The starting design was a 67-residue helical minibinder directed at inosine-5'-monophosphate dehydrogenase from Alphaproteobacteria, an enzyme of guanine nucleotide synthesis. Every structure and binding outcome described here came from computation rather than experiment.

Target sequence: MIIKDLLDNILTNQRLVIIDADSTAYDAAVTMLKHKCGALLVCEKIKNGSLIGIVTERDLTFRVIPKDLDPKKTKVDKIMTKNPDTIKPEKTTIDAIKIMKSKGYRHLPVVNKKEIIGILSMRDLYDAHAELLQDSLKKHQEFMFGTGYGT

Starting design: SSAELFRKFFKDEEQTEEIVLEMFEFVSNGELEELYKFLAEVFGTDDPEEILELLGEFLEEFLEELQ

Folding the sequences together gives this model.
Amino acid sequence: MIIKDLLDNILTNQRLVIIDADSTAYDAAVTMLKHKCGALLVCEKIKNGSLIGIVTERDLTFRVIPKDLDPKKTKVDKIMTKNPDTIKPEKTTIDAIKIMKSKGYRHLPVVNKKEIIGILSMRDLYDAHAELLQDSLKKHQEFMFGTGYGT
Amino acid sequence: SSAELFRKFFKDEEQTEEIVLEMFEFVSNGELEELYKFLAEVFGTDDPEEILELLGEFLEEFLEELQ
């Protein structure tokens, strides 16, 4: 499955959520809650649009709270993943899963010539493939065995 | 029961993710005969209806654990 096609299907009602590197961990948590998302892209300046990092719920869970850091004083650039790996929108969803699994990422930015296209979550990738898997196998078995006994 | 079967799979998250990825690779490559044989081995049955039922339950549980 091509990443661009998946993003076109899942982004119809979702927004790409971006935060400034000078924002606090508290602001990141509030933004994630407001937009019901687990990751934010961190850009150099909103108008310039350069991707410099990604901050996730796991960063808050592992890099702020257990270290007893004040979320209102801890800047996102202190806890974010800097210069994250990205993937091009013409690559496959399997390519994305392999990168995310080998690197331990649960989110992967999709970028084309420095234009931020979207963000992939492992959940979105698995949901799409689970649907394809069930549909394809059901059709294959109906083709091979018919439906006379299985209905 | 299927809950007991899946409890055994989900003891080892890395192995479970490898099984799921292999399923996704087979379907993405259009290798549906290989997929069927792989699922039959994984689930310990060659009954087509049981394979479909177990696959649906397995994927539902796996996706819930992804949160």

The binder laid three of its helices against a largely helical target surface. From helix 2, Phe24 lay against target Ile97, Tyr126, His129 and Leu133, while Met23 and Val27 also met Leu133. Binder Glu25 formed a salt bridge with target Lys98. From helix 3, Leu32, Leu35 and Tyr36 reached target His140, Leu133 and Gln141, respectively. Helix 4 ran along the site, from Pro48 beside target Phe145 to Phe62, Leu63 and Leu66 around target Tyr126.

Each step made substitutions in the current lead, the best design up to that point, which was initially the starting design.

## Step 1: positions 27, 52 and 56

Relative to the current lead, Val27Phe with Leu52Ile and Gly56Ala was predicted to bind worse. Phe27 kept valine's contacts with target Leu132 and Leu133 and reached Ser136, while Ala56, like glycine, only grazed Gln134. In helix 4, Ile52 retained target Leu137 but gave up Lys138 and Gln141, and binder Leu59 left Leu133. These losses may have outweighed the reach of the new ring.

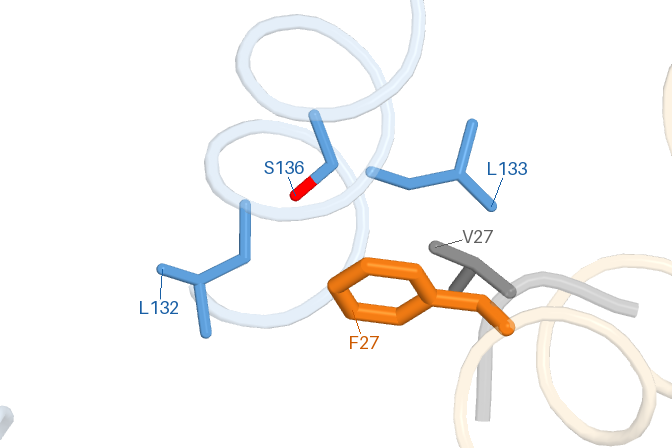
Val27Phe beside target Leu132, Leu133 and Ser136, with the old side chain gray, the new one orange and target residues blue. Only one of the repeated predictions is pictured each time, with dashes for its possible hydrogen bonds; the text counts only contacts that most of the models share.

## Step 2: positions 17, 24 and 49

Against the current lead, Glu17Leu, Phe24His and Glu49Arg together likely lost heavily on predicted binding. The variant could not be placed on the target with confidence. Glu17 and Glu49 had made little or no contact, so replacing Phe24 with a polar ring in its largely hydrophobic surroundings was a plausible, though unproven, cause.

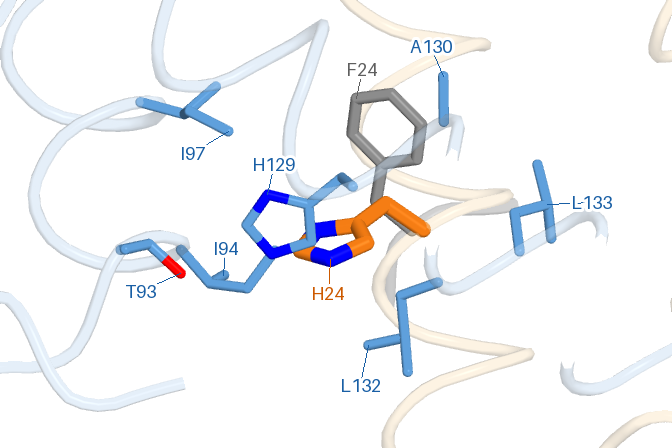
Phe24His, laid onto the earlier design's pose, near target Ile94, Ile97, His129 and Leu133.

## Step 3: positions 24, 32 and 51

Under Phe24Thr, Leu32Glu and Ile51Tyr, the modelled interaction was disfavoured. Of phenylalanine's target partners, the small Thr24 kept only His129. Glu32 scarcely reached target His140, and Tyr51 lost isoleucine's faint contacts. The binder shifted, gaining a salt bridge from Glu18 to target Lys101 but losing packing on Leu132, Leu133 and Phe145, apparently a poor exchange.

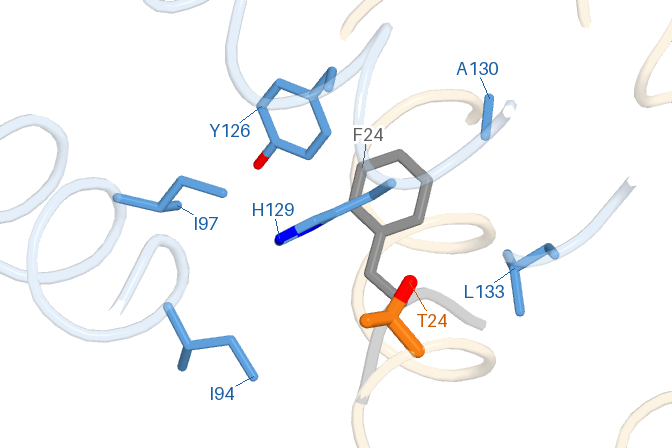
Phe24Thr with target Ile97, Tyr126, His129 and Leu133.

## Step 4: position 33

Glu33Thr was expected to leave binding about as it was. This helix 3 glutamate had only brushed target His140 and Met144, and threonine still brushed His140. The position seemed too peripheral for its charge to matter much, and the substitution was not kept.

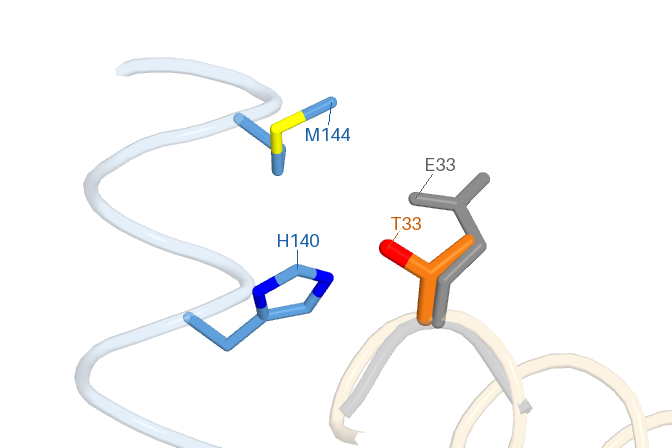
Glu33Thr near target His140 and Met144.

## Step 5: positions 24, 27 and 52

Relative to the current lead, Phe24Tyr, Val27Phe and Leu52Gly gave much worse predicted binding. No reliable bound arrangement emerged. Two side chains facing target Leu133 had grown, while glycine removed the side chain that met Leu137 and introduced a poor helix former. Crowding and a less stable helix were both possible explanations.

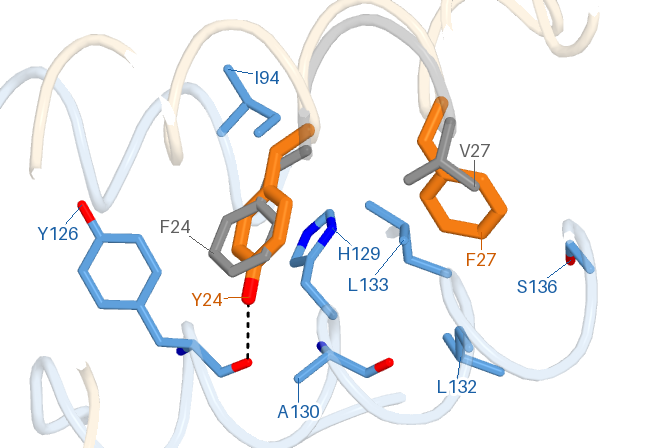
Phe24Tyr and Val27Phe with target Tyr126, His129, Leu132, Leu133 and Ser136.

## Step 6: positions 23, 32 and 63

Against the current lead, Met23Ala, Leu32Lys and Leu63Ile lost by a wide margin in the prediction. The contacts did not explain this. Ala23 still met target Leu133, Lys32 still met His140, and Ile63 added Asp127 to leucine's partners, Arg123 and Tyr126. Keeping the same neighbours evidently did not guarantee an equally good fit.

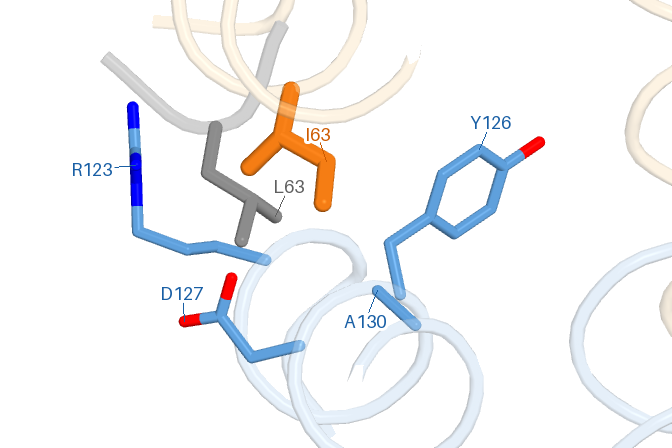
Leu63Ile beside target Arg123, Tyr126 and Asp127.

## Step 7: positions 24, 32 and 52

With Phe24Leu, Leu32Tyr and Leu52Ala, the computed interaction was strongly disfavoured. Leu24 exchanged target Ile97 for Ile94, Tyr32 stayed on His140, and Ala52 fell almost out of reach of Leu137 and Gln141. Binder Val27 also left target Leu132, and binder Leu35 left Leu133. Thinner hydrophobic packing may have outweighed the gains at Tyr126, Lys98 and Met144.

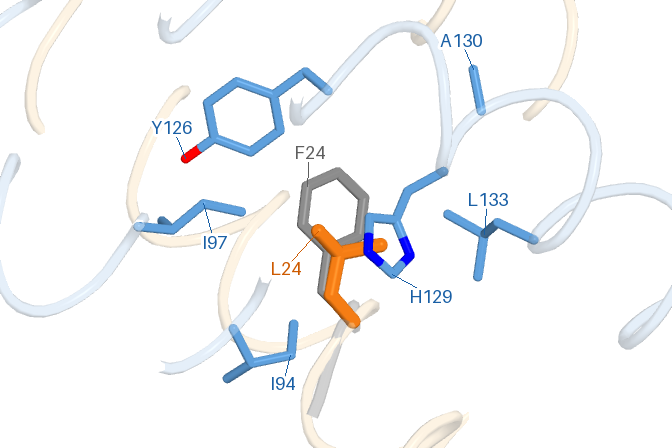
Phe24Leu among target Ile94, Ile97, Tyr126, His129 and Leu133.

## Step 8: position 23

The predicted effect of Met23Ser was to leave binding essentially unchanged. Serine still touched target Leu133, and binder Leu21 gained contacts with target Lys101 and Tyr126. Methionine's long hydrophobic side chain therefore seemed dispensable, making its loss an unlikely sole cause of the result in step 6. The current lead kept Met23.

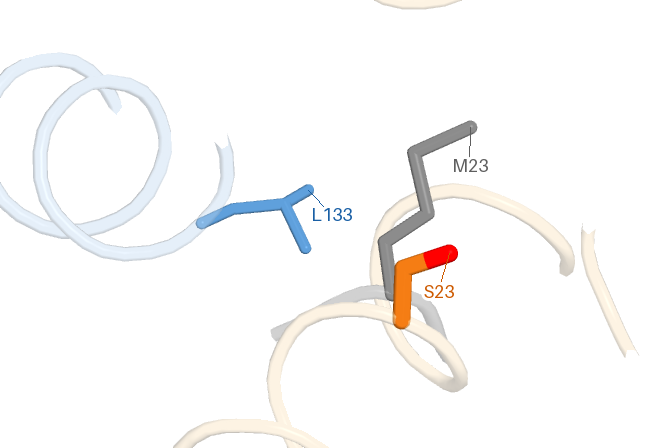
Met23Ser beside target Leu133.

## Step 9: positions 21, 35 and 59

Relative to the current lead, Leu21Phe, Leu35Arg and Leu59Tyr were predicted to bind far worse. The position of the binder became uncertain. Leu21 had been marginal, but Leu35 and Leu59 had both rested on target Leu133, with Leu59 also covering Ala130 and Gln134. A charge and a bulky polar ring probably suited this greasy patch poorly, although neither was tested alone.

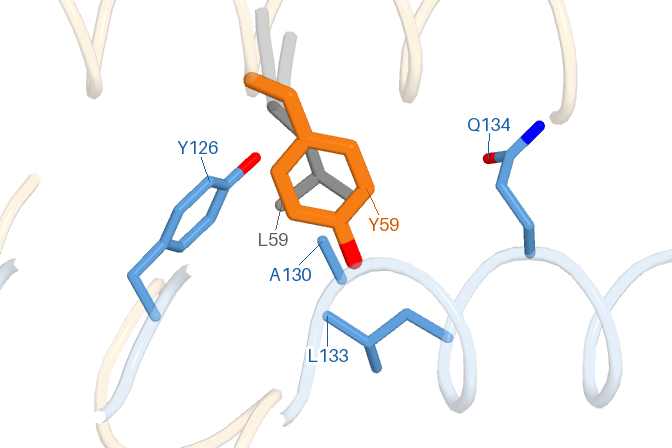
Leu59Tyr with target Tyr126, Ala130, Leu133 and Gln134.

## Step 10: positions 18, 39 and 52

Against the current lead, Glu18Asp, Leu39Pro and Leu52Ala likely lost on computed binding. Asp18 turned a faint contact with target Lys101 into a salt bridge, and binder Tyr36 gained a hydrogen bond to target His140. However, Pro39 lost leucine's light touch on target Leu137, and Ala52 retained only Gln141. Proline, which lacks a backbone amide hydrogen, may also have disturbed helix 3.

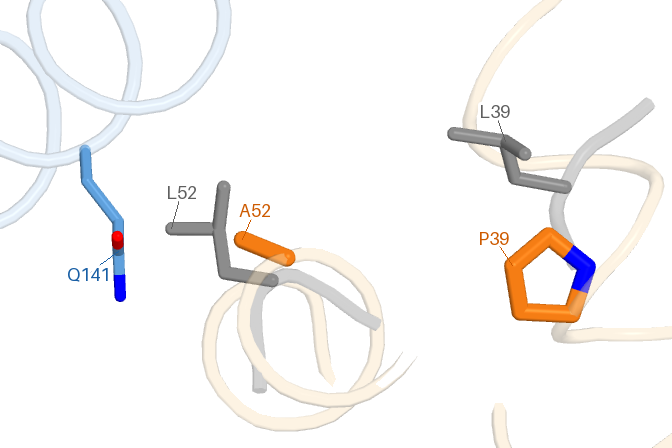
Leu52Ala and Leu39Pro with target Gln141, the old binder laid onto the new pose.

## Step 11: positions 27, 55 and 63

Under Val27Ile, Leu55Pro and Leu63Val, the predicted interaction was heavily disfavoured. Ile27 and Val63 kept their predecessors' target partners, and Pro55 settled against Leu133. Yet binder Met23, Phe24 and Leu59 all lost their packing on that same leucine. A proline in the middle of helix 4 could have distorted the surface that held it.

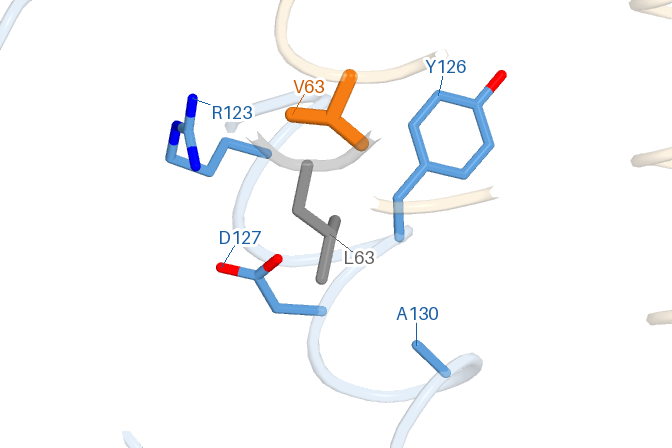
Leu63Val near target Arg123, Tyr126, Asp127 and Ala130.

## Step 12: position 21

Leu21Ile left expected binding at about the same strength. Leucine had only skimmed target Ile94, Ile97 and Lys98, whereas isoleucine rested on Ile97 and Lys101. Binder Glu17 also gained a hydrogen bond to target Tyr126. The added contacts brought no clear predicted benefit, and the substitution was not carried forward.

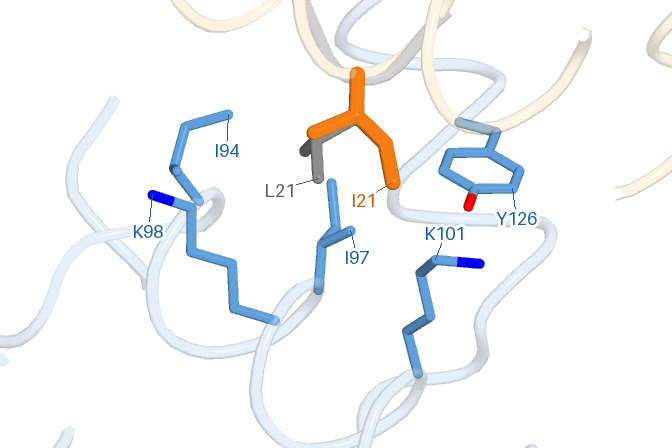
Leu21Ile with target Ile94, Ile97, Lys98, Lys101 and Tyr126.

## Step 13: positions 17, 24 and 39

Relative to the current lead, Glu17Gln, Phe24Thr and Leu39Gln probably bound much worse in the model. No dependable complex was obtained. Glu17 and Leu39 had made only slight contact, with target Lys101 and Leu137 respectively. As in step 3, threonine may have been too small and polar to replace Phe24, though Gln39 could also have weakened the binder's own packing.

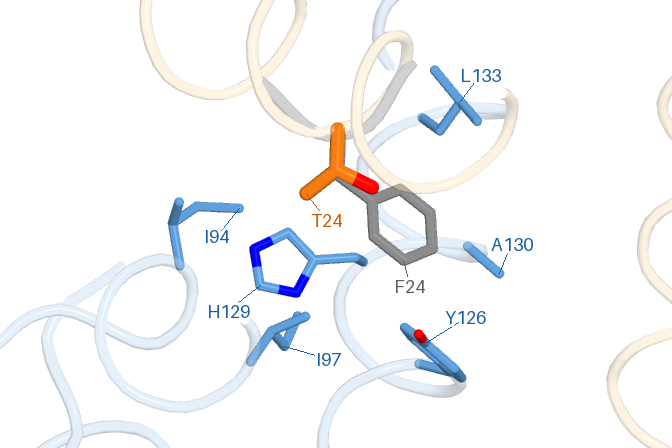
Phe24Thr, laid onto the earlier design's pose, near target Ile97, Tyr126, His129 and Leu133.

## Step 14: position 32

Against the current lead, Leu32Lys was predicted to lose on binding. Both side chains lay against target His140, so the contacts alone did not show why. Compact, nonpolar leucine may cover the histidine ring better than a flexible, charged lysine. This single substitution could account for part of the decline in step 6.

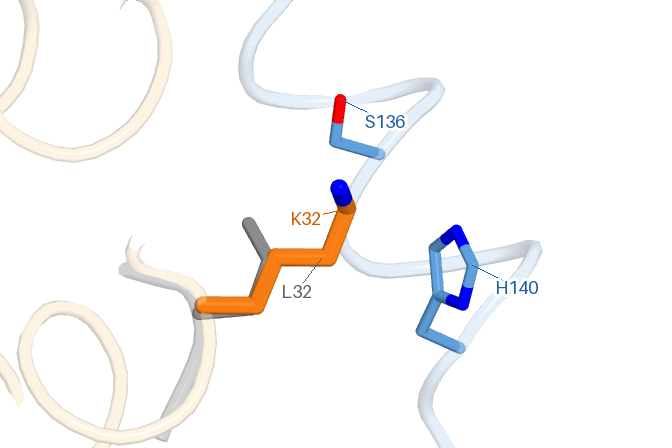
Leu32Lys near target Ser136 and His140.

## Step 15: position 27

Under Val27Asn, the modelled interaction was favoured. Valine had offered only hydrophobic contact with target Leu132 and Leu133. Asparagine stayed against Leu133, while its amide formed hydrogen bonds to Ser136 and the backbone of Leu132. These polar partners, which neither phenylalanine nor isoleucine could satisfy, probably explained the gain.

Binder Glu18 also formed a salt bridge with target Lys101, while Leu52 lost target Leu137 and Leu59 lost Leu133. The Asn27 variant became the current lead.

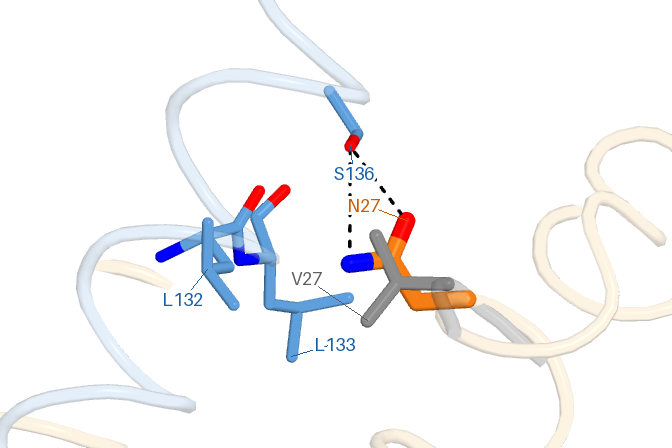
Val27Asn beside target Leu132, Leu133 and Ser136.

## Step 16: positions 17, 24 and 66

Glu17Asn, Phe24Tyr and Leu66Phe greatly weakened predicted binding. Tyr24 kept phenylalanine's packing and added hydrogen bonds to the backbone of target Tyr126 and Ala130. Asn17 remained marginal, and Phe66 exchanged target Arg123 for Met122 while staying on Tyr126. The Glu18 salt bridge disappeared, as did a hydrogen bond from the backbone of binder Leu63 to target Arg123. Accommodating the larger side chains may have cost more than the new bonds returned.

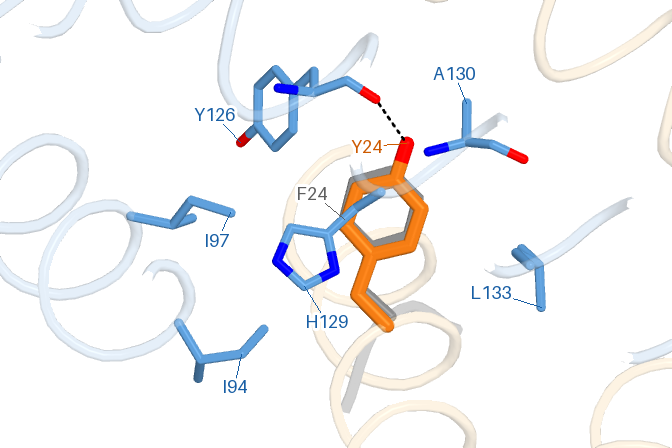
Phe24Tyr with target Tyr126, His129, Ala130 and Leu133.

## Step 17: position 52

Relative to the current lead, Leu52Ala was predicted to bind about the same, and it was not adopted at this step. Leucine had rested on target Lys138 and Gln141, whereas alanine only grazed Leu137 and Gln141. The Glu18 salt bridge and the contact of binder Leu35 with target Leu137 also went. Leu52 thus seemed to contribute little here, although it may have mattered more before Asn27, when it still covered Leu137.

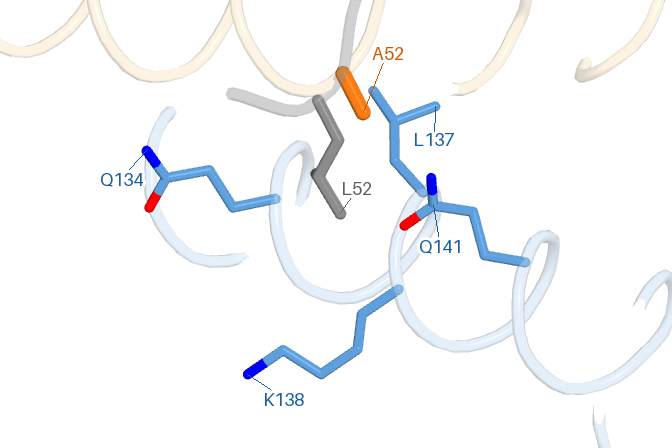
Leu52Ala near target Gln134, Leu137, Lys138 and Gln141.

## Step 18: positions 24, 28 and 52

Against the current lead, Phe24Ile, Ser28Glu and Leu52Ala won on predicted binding. Ile24 kept target Tyr126 and His129, released Ala130 and Leu133, and gained Ile94. Ser28 had hardly reached target Ile94 and His129, but the longer Glu28 lay against both and extended to Met1, forming a hydrogen bond to its backbone. Ala52 again made little contact, while binder Glu17 and Val20 engaged target Tyr126.

Since Leu52Ala alone had been neutral, the gain probably arose in helix 2, but it could not be divided between Ile24 and Glu28. All three substitutions were carried forward.

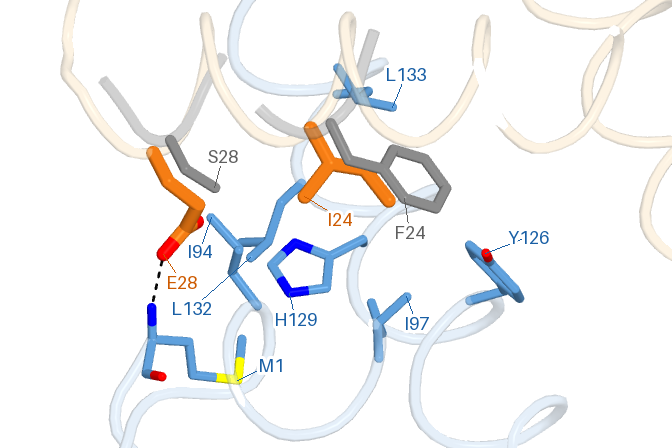
Phe24Ile and Ser28Glu among target Met1, Ile94, Tyr126 and His129.

## The final design

The best design overall carried Phe24Ile, Val27Asn, Ser28Glu and Leu52Ala. Its interface was modelled with confidence, and it was predicted to bind far better than the starting design.

Final design: SSAELFRKFFKDEEQTEEIVLEMIEFNENGELEELYKFLAEVFGTDDPEEIAELLGEFLEEFLEELQ

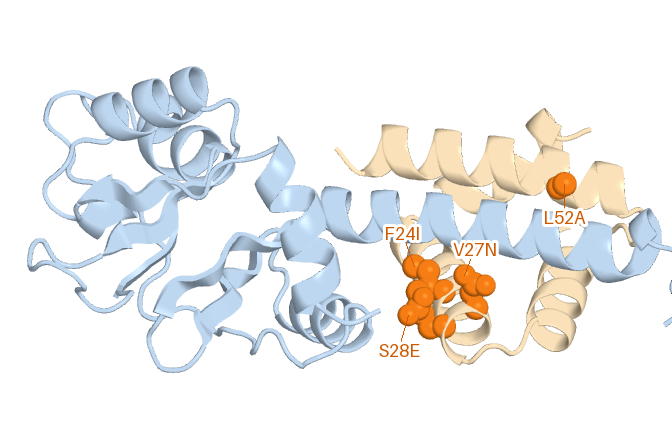
The whole final complex, with the target pale blue, the binder pale orange and the side chains that differ from the start as orange spheres.

## What the target wants from a binder

The predictions favoured a hydrophobic face bordered by well-placed polar groups. Target Tyr126 was enclosed by binder Val20, Ile24, Phe62, Leu63 and Leu66, and target Leu133 by Met23, Asn27, Leu35 and Leu59. Binder Leu39 and Leu55 covered target Leu137, and Pro48 met Gln141 and Phe145. Against target His140, leucine at binder position 32 was preferred to lysine.

The clearest polar preference was asparagine at binder position 27, within hydrogen-bonding reach of target Ser136. Position 24 suited phenylalanine, or isoleucine when accompanied by Glu28 reaching target Met1. Binder Glu17, Glu18 and Glu25 completed the border at target Tyr126, Lys101 and Lys98, respectively. Positions 21, 23 and 33 tolerated the single changes tried, as did position 52 once Asn27 was present.

The predictions disfavoured variants with histidine, threonine, tyrosine or leucine at position 24, proline within helices 3 and 4, β-branched residues at position 63, or Arg35 with Tyr59. Those changes were always tested alongside others, so they remained cautions rather than established rules.